# Recognition of a cold-shock domain by a nanobody

The target is a protein containing a cold-shock domain (CSD), a small β-barrel fold known for binding nucleic acids. The site spans exposed strands, a short helix and neighbouring loops. The binder is a nanobody of 124 residues.

Target sequence: MAERESGVVKWFSDEKGYGFITQNSGGPDLFVTFRAIEGSGFKSLKDGQAVSYEIAQGPKGPQAEHVRVET

Starting nanobody: QVQLVESGGSLVQPGGSLRLSCAASGRTSGIVLMGWFRQAPGKEREFVAAIESDDGTTNYADSAKGRFTLSRDNTKNTVYLQMNSLKPDDTAVYYCAAGVDEYEDGYKYGGIYWGQGTQVTVSS

Structure prediction before any mutation:
Amino acid sequence: MAERESGVVKWFSDEKGYGFITQNSGGPDLFVTFRAIEGSGFKSLKDGQAVSYEIAQGPKGPQAEHVRVET
Amino acid sequence: QVQLVESGGSLVQPGGSLRLSCAASGRTSGIVLMGWFRQAPGKEREFVAAIESDDGTTNYADSAKGRFTLSRDNTKNTVYLQMNSLKPDDTAVYYCAAGVDEYEDGYKYGGIYWGQGTQVTVSS
Repeated sequence: MAERESGVVKWFSDEKGYGFITQNSGGPDLFVTFRAIEGSGFKSLKDGQAVSYEIAQGPKGPQAEHVRVET
Repeated sequence: QVQLVESGGSLVQPGGSLRLSCAASGRTSGIVLMGWFRQAPGKEREFVAAIESDDGTTNYADSAKGRFTLSRDNTKNTVYLQMNSLKPDDTAVYYCAAGVDEYEDGYKYGGIYWGQGTQVTVSS
């Protein structure tokens, strides 16, 4: 199983459908798109939300996938 | 690269019905979902309904369930929002949205494209 990491939403633009996550580990910020958020439809995140995710490598650097909001 | 044109907004009495249309053009093969949002004066834009392009799965906001139906015309990349039992609280500018997968070096980027909006007014 892929190892999940945790972080906090740095910012997410509902209008653009993407944003960035600050990792709890202290690693680089991760790009996140609405498609990467678990669920269906036009998913979004709120600044400051706690999230878990898997790290993947994207064409513009590391990105988050299978992003889940943690309560 | 994707253009969205809404139509069908009008003035209607409470209890009435209205059908909105949104036609997508341009690079439509990348569209993975389409849907509707609305924004009433002094309020934030809110989700109304969406339909997934591949399997047609629909999702509705609680405020729309049971009154609004989202459908599509597969031949023209057009979605329709049938709005029944309209209430004054449904008054808003309705925006069509398309979620697009963009590929760059084999990785997906998501983006959202928006129409310019169509006004729906529910008033006696």

Numbering is sequential along each chain and follows no antibody scheme. All structures and binding changes here are computational predictions, not observations.

At the outset, binder residues L33, F37, A50, A97 and I112 surround target F42, while binder E52 and D101 form salt bridges with target R35. Each variant is made from the template, meaning the best design so far, and its changes are kept only if it improves on that template.

## 1. Y107F

Our model suggests that Y107F has little effect on recognition of the target. The CDR3 tyrosine lies against target G58, P59 and Q63, whereas phenylalanine meets Q57 and G58. The hydroxyl appears dispensable.

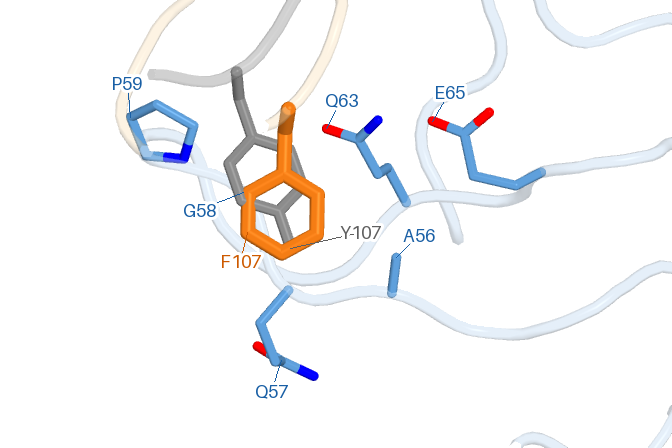
Y107F near target G58, P59 and Q63, with the old side chain gray, the new one orange and target residues blue. Throughout, dashed lines are the polar contacts of just the one model drawn; the text goes by what most predictions agree on, which may be fewer bonds.

## 2. L33F

For this binder, L33F is predicted to hinder binding severely. The CDR1 leucine fits against target F34, G41 and F42, but the variant cannot be placed reliably. A rigid ring may be too bulky for this space.

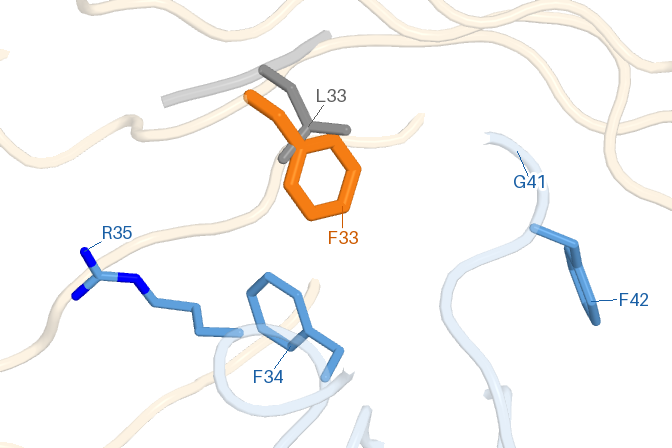
L33F beside target F34, G41 and F42.

## 3. V32L/I112W

Versus the template, V32L/I112W is expected to bind far worse. Binder V32 contacts target R35, and binder I112 rests on target K16, G17, F34 and F42. Enlarging both leaves no dependable binding mode, and either could be responsible.

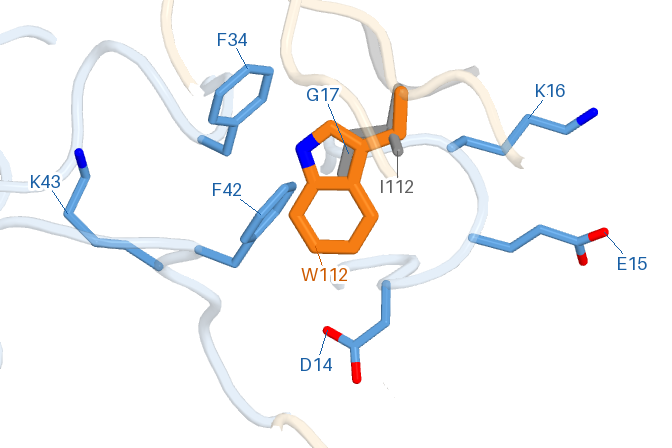
I112W among target K16, G17, F34 and F42.

## 4. E104Y/Y107L

With E104Y/Y107L, the binder's modelled hold on the target is essentially unchanged. Binder E104 only grazes target P59 and K60, and tyrosine finds no lasting partner. Leucine at 107 exchanges the former ring's contacts for target K60. This stretch of CDR3 seems permissive.

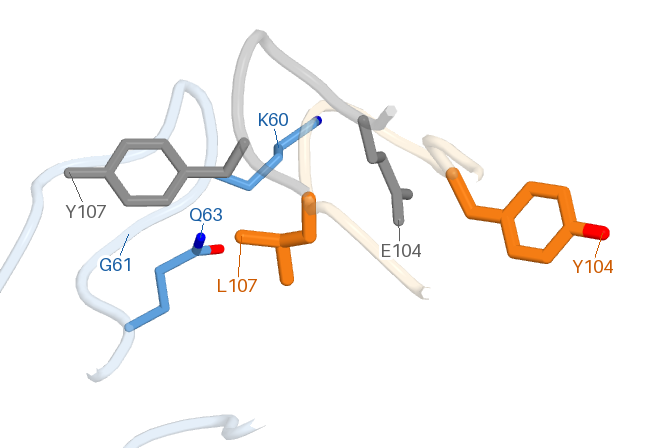
E104Y/Y107L near target K60 and Q63, with the old binder laid onto the new pose.

## 5. G35L/D105L

Our model suggests that G35L/D105L greatly hinders recognition. Binder G35 and D105 lightly touch target F42 and P59, respectively, and the variant has no convincing pose. Leucine at 35 may fill room needed by target F42, although the two changes are not separated.

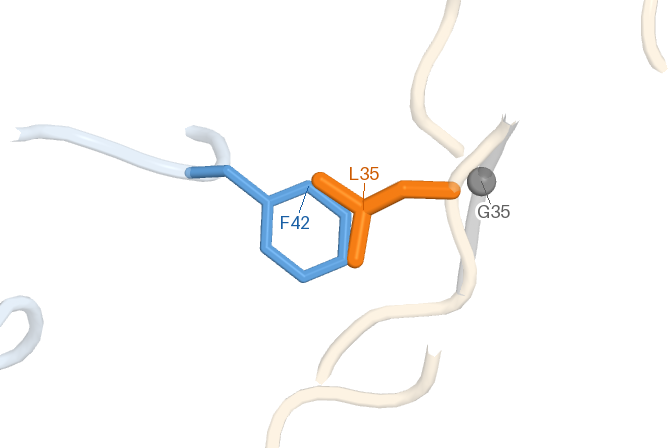
G35L beside target F42, with the variant laid onto the template's pose.

## 6. Y109W

For this binder, Y109W is computed to be roughly binding-neutral. Tyrosine contacts target F31, P59 and K60 and hydrogen-bonds to the K60 backbone, while tryptophan makes no persistent contact. The contacts do not explain why this loss costs so little.

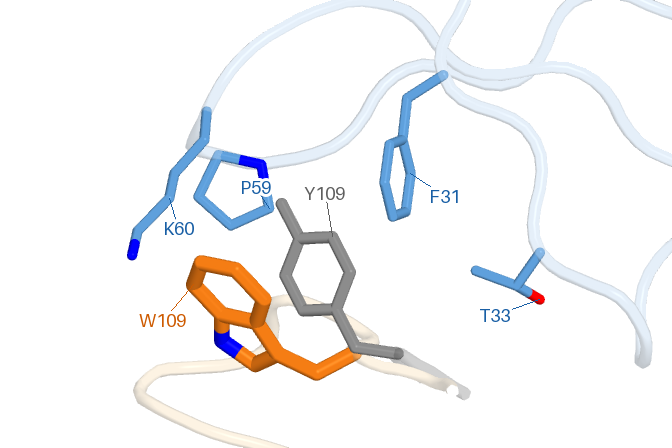
Y109W near target F31, P59 and K60.

## 7. Y103W

Versus the template, Y103W is predicted to bind better. The CDR3 tyrosine has no stable partner, but the larger indole reaches F31 and T33 on the target's strands, plausibly burying more surface. Binder V32 and D101 also gain packing with target F34 and R35, respectively, and binder Y107 replaces Y109 against target F31. This variant becomes the template.

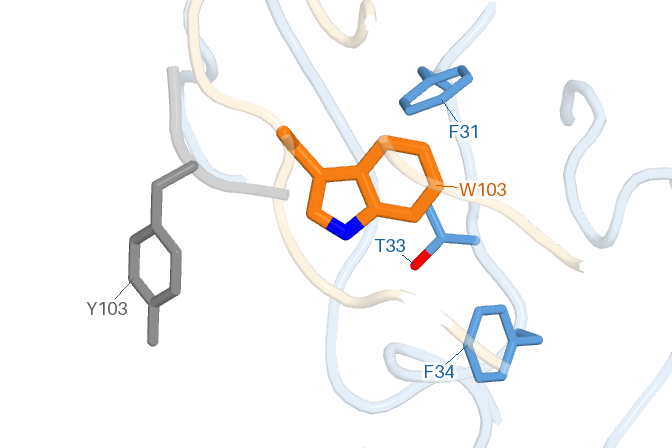
Y103W with target F31, T33 and F34.

## 8. V32Y/L33M

With V32Y/L33M, the predicted hold on the target loosens sharply. Binder V32 sits against F34 and R35 in the target's helix, and binder L33 against target F34, G41 and F42. No reliable complex emerges with the replacements, perhaps because CDR1 becomes crowded.

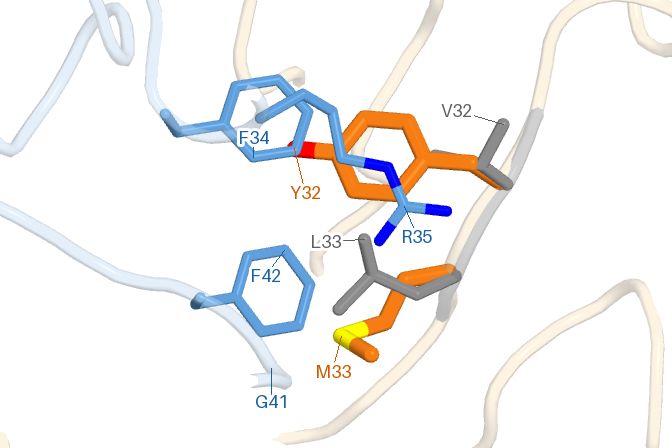
V32Y/L33M near target F34, R35 and F42, with the variant laid onto the template's pose.

## 9. G99A/W103E

Our model suggests that G99A/W103E strongly impairs recognition. The variant's placement is uncertain. Alanine adds a methyl group where glycine skims target F34 and F42, and glutamate puts a charge where the indole covers target F31 and T33. Either could be costly.

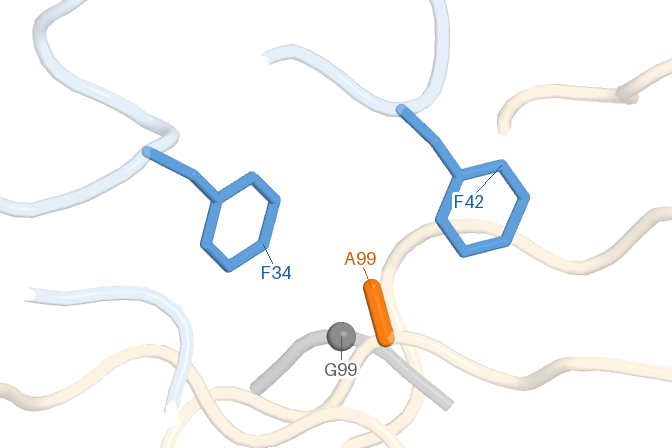
G99A beside target F34 and F42.

## 10. L33M/Y107N

For this binder, L33M/Y107N is predicted to be about neutral. Methionine keeps contact with target G41 and F42 but not F34, and asparagine lacks steady contacts. Binder W103 gains target K60, while binder E52 loses its hydrogen bond to target G41. Tolerance of flexible methionine here points to V32Y as the likelier problem in variant 8.

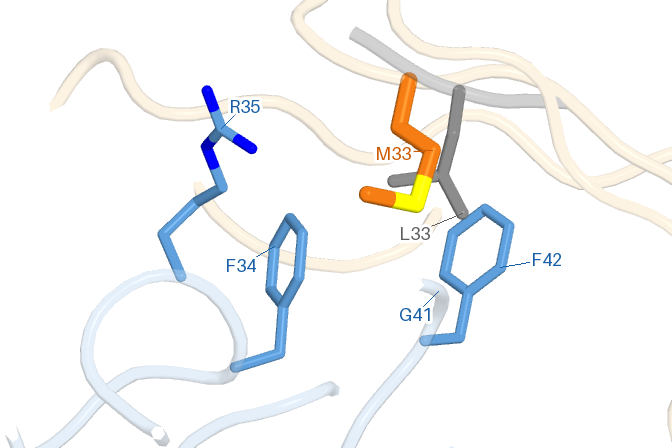
L33M with target F34, G41 and F42.

## 11. Y107N

Versus the template, Y107N alone is expected to bind about equally well. Tyrosine lies against target F31, P59 and K60 and hydrogen-bonds to Q63, whereas asparagine merely brushes K60. The ring's contacts again seem to contribute little.

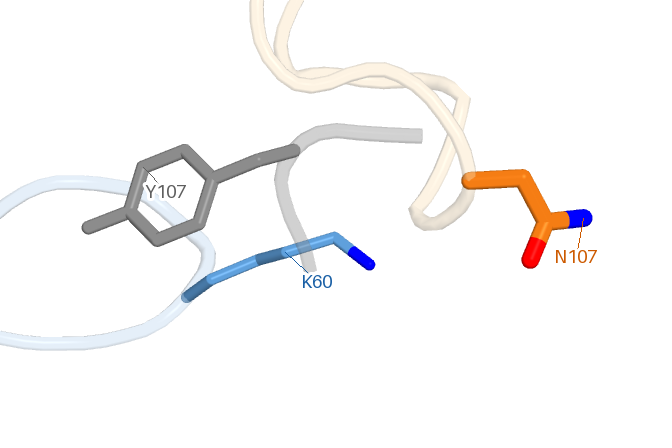
Y107N near target K60, with the old binder laid onto the new pose.

## 12. V100I

With V100I, the computed hold on the target stays much the same. Both side chains only graze target F34, so the added carbon apparently finds little to cover. Binder Y107 loses its hydrogen bond to target Q63 without evident penalty.

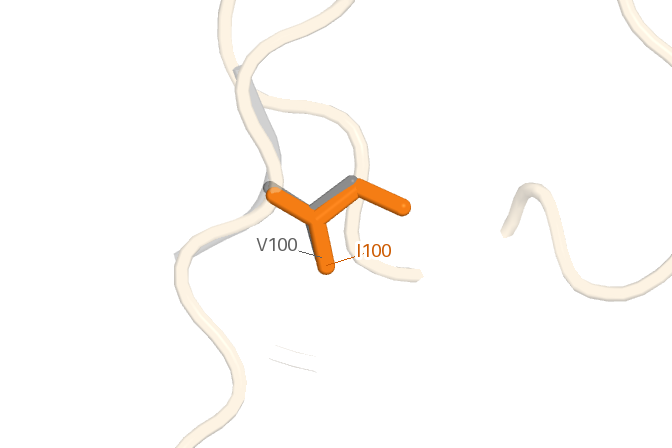
V100I, with no target residue close enough to be drawn.

## 13. E52W

Our model suggests that E52W hinders recognition. The CDR2 glutamate forms a salt bridge with target R35 and a hydrogen bond to the target G41 backbone. Tryptophan leans on R35 but makes neither bond, and packing seems a poor substitute for them.

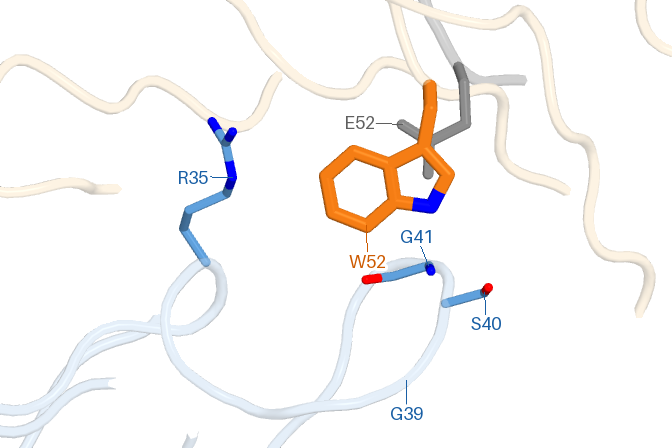
E52W near target R35, S40 and G41.

## 14. G99P/G106D

For this binder, G99P/G106D is predicted to hinder binding greatly. Binder G99 lightly touches target F34 and F42, as binder G106 does target P59 and K60. The variant has no trustworthy pose. Replacing either glycine could cause crowding or distort CDR3.

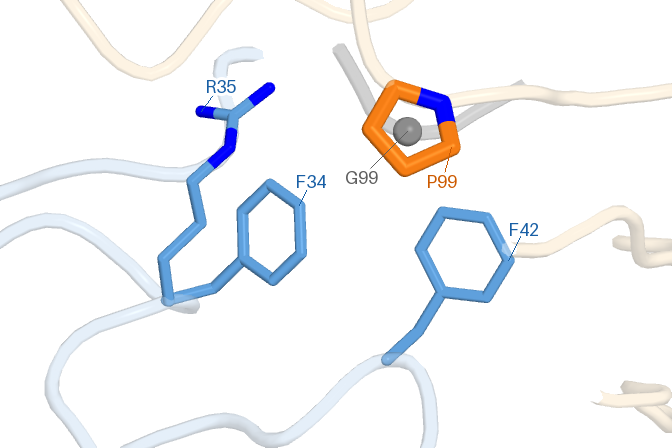
G99P beside target F34, R35 and F42.

## 15. I112Y

Versus the template, I112Y binds better in the model. Tyrosine preserves isoleucine's packing against target K16, G17, F34 and F42, along with the main-chain hydrogen bond to K16. It adds a hydrogen bond to the target K43 backbone, a likely source of the gain. Although binder Y107 loses contact with target F31 and Q63, the change joins Y103W in the template.

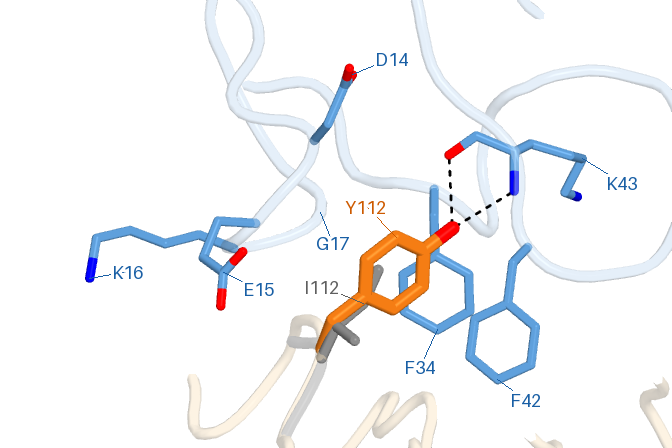
I112Y among target K16, F34, F42 and K43.

## 16. Y107N/G110S

With Y107N/G110S, the predicted hold on the target tightens. In this template binder Y107 only brushes target K60, whereas asparagine meets target F31 and hydrogen-bonds to Q63. Serine retains glycine's slight contact with target Y18 and also grazes T33. Binder W103 leaves target F31 and T33, and binder W114 loses its packing against target E15.

Y107N is neutral on an earlier template and G110S is never tried alone, so neither can take sole credit. Both are carried forward.

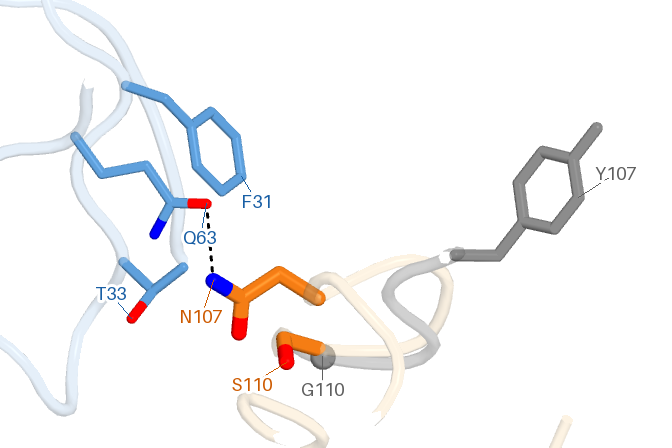
Y107N/G110S near target F31, T33 and Q63, with the old binder laid onto the new pose.

## 17. D101N/Y112E

Our model suggests that D101N/Y112E severely weakens recognition. No reliable complex is found. Asparagine removes a charge that pairs with target R35, while glutamate replaces the ring lying against target F34 and F42. Both are plausible causes.

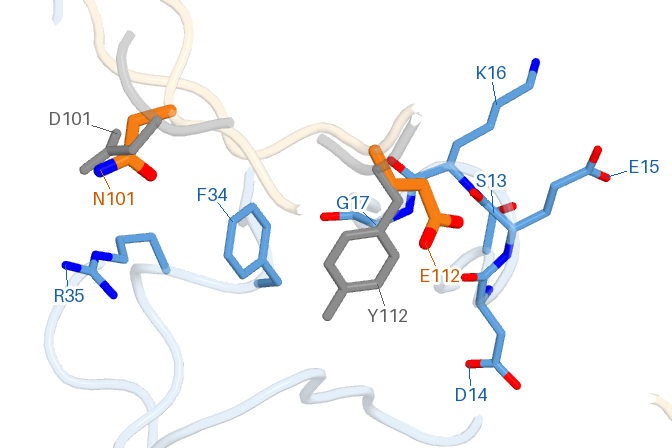
D101N/Y112E near target E15, F34 and R35, with the variant laid onto the template's pose.

## 18. Y112D

For this binder, Y112D alone is computed to hinder binding greatly. Tyrosine spans target E15, K16, G17, F34 and F42 and bonds to the K43 backbone, while the aspartate variant cannot be placed with confidence. A short carboxylate probably forfeits that packing and may be repelled by target D14 and E15.

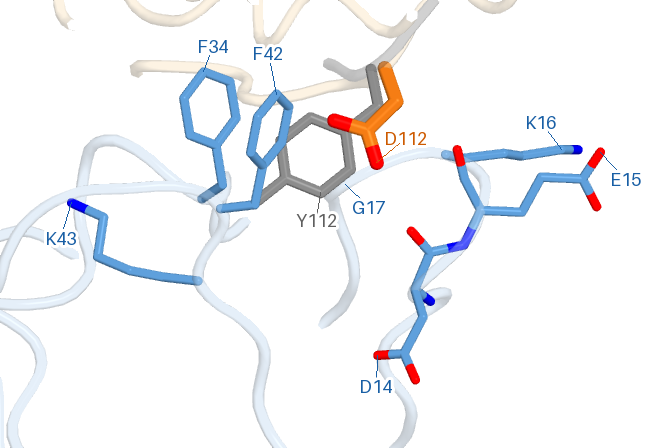
Y112D among target D14, E15, F34 and F42.

## What the target asks of a binder

The best design is variant 16, carrying Y103W/Y107N/G110S/I112Y. It is predicted to bind far better than the starting nanobody, and its interface is modelled with confidence.

Final sequence: QVQLVESGGSLVQPGGSLRLSCAASGRTSGIVLMGWFRQAPGKEREFVAAIESDDGTTNYADSAKGRFTLSRDNTKNTVYLQMNSLKPDDTAVYYCAAGVDEWEDGNKYSGYYWGQGTQVTVSS

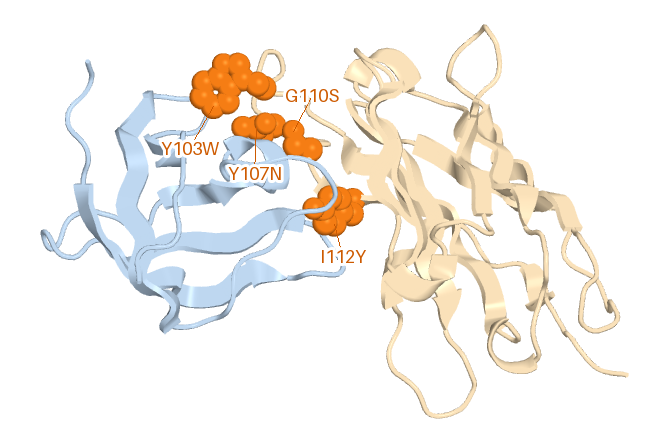
The final complex, with the target pale blue, the binder pale orange and side chains that differ from the start as orange spheres.

The predictions favor a closely fitted hydrophobic surface for target F34 and F42, supplied by binder V32, L33, F37, A50, A97 and Y112. Position 33 suits an aliphatic side chain. Position 112 suits tyrosine, which combines packing with a hydrogen bond to the target backbone. Beside this core, binder E52 and D101 provide acidic partners for target R35, although only E52 is tested alone.

At binder position 103, tryptophan is favored over tyrosine, though its partners shift to target G58 and Q63 in the final complex. Positions 100, 104, 107 and 109 tolerate the changes tried, and N107 with S110 is favored as a pair.

The predictions argue against phenylalanine at binder position 33, tryptophan at 52 and aspartate at 112. Enlarging binder V32 or replacing G35, G99 or G106 also looks risky, though that evidence comes only from paired changes.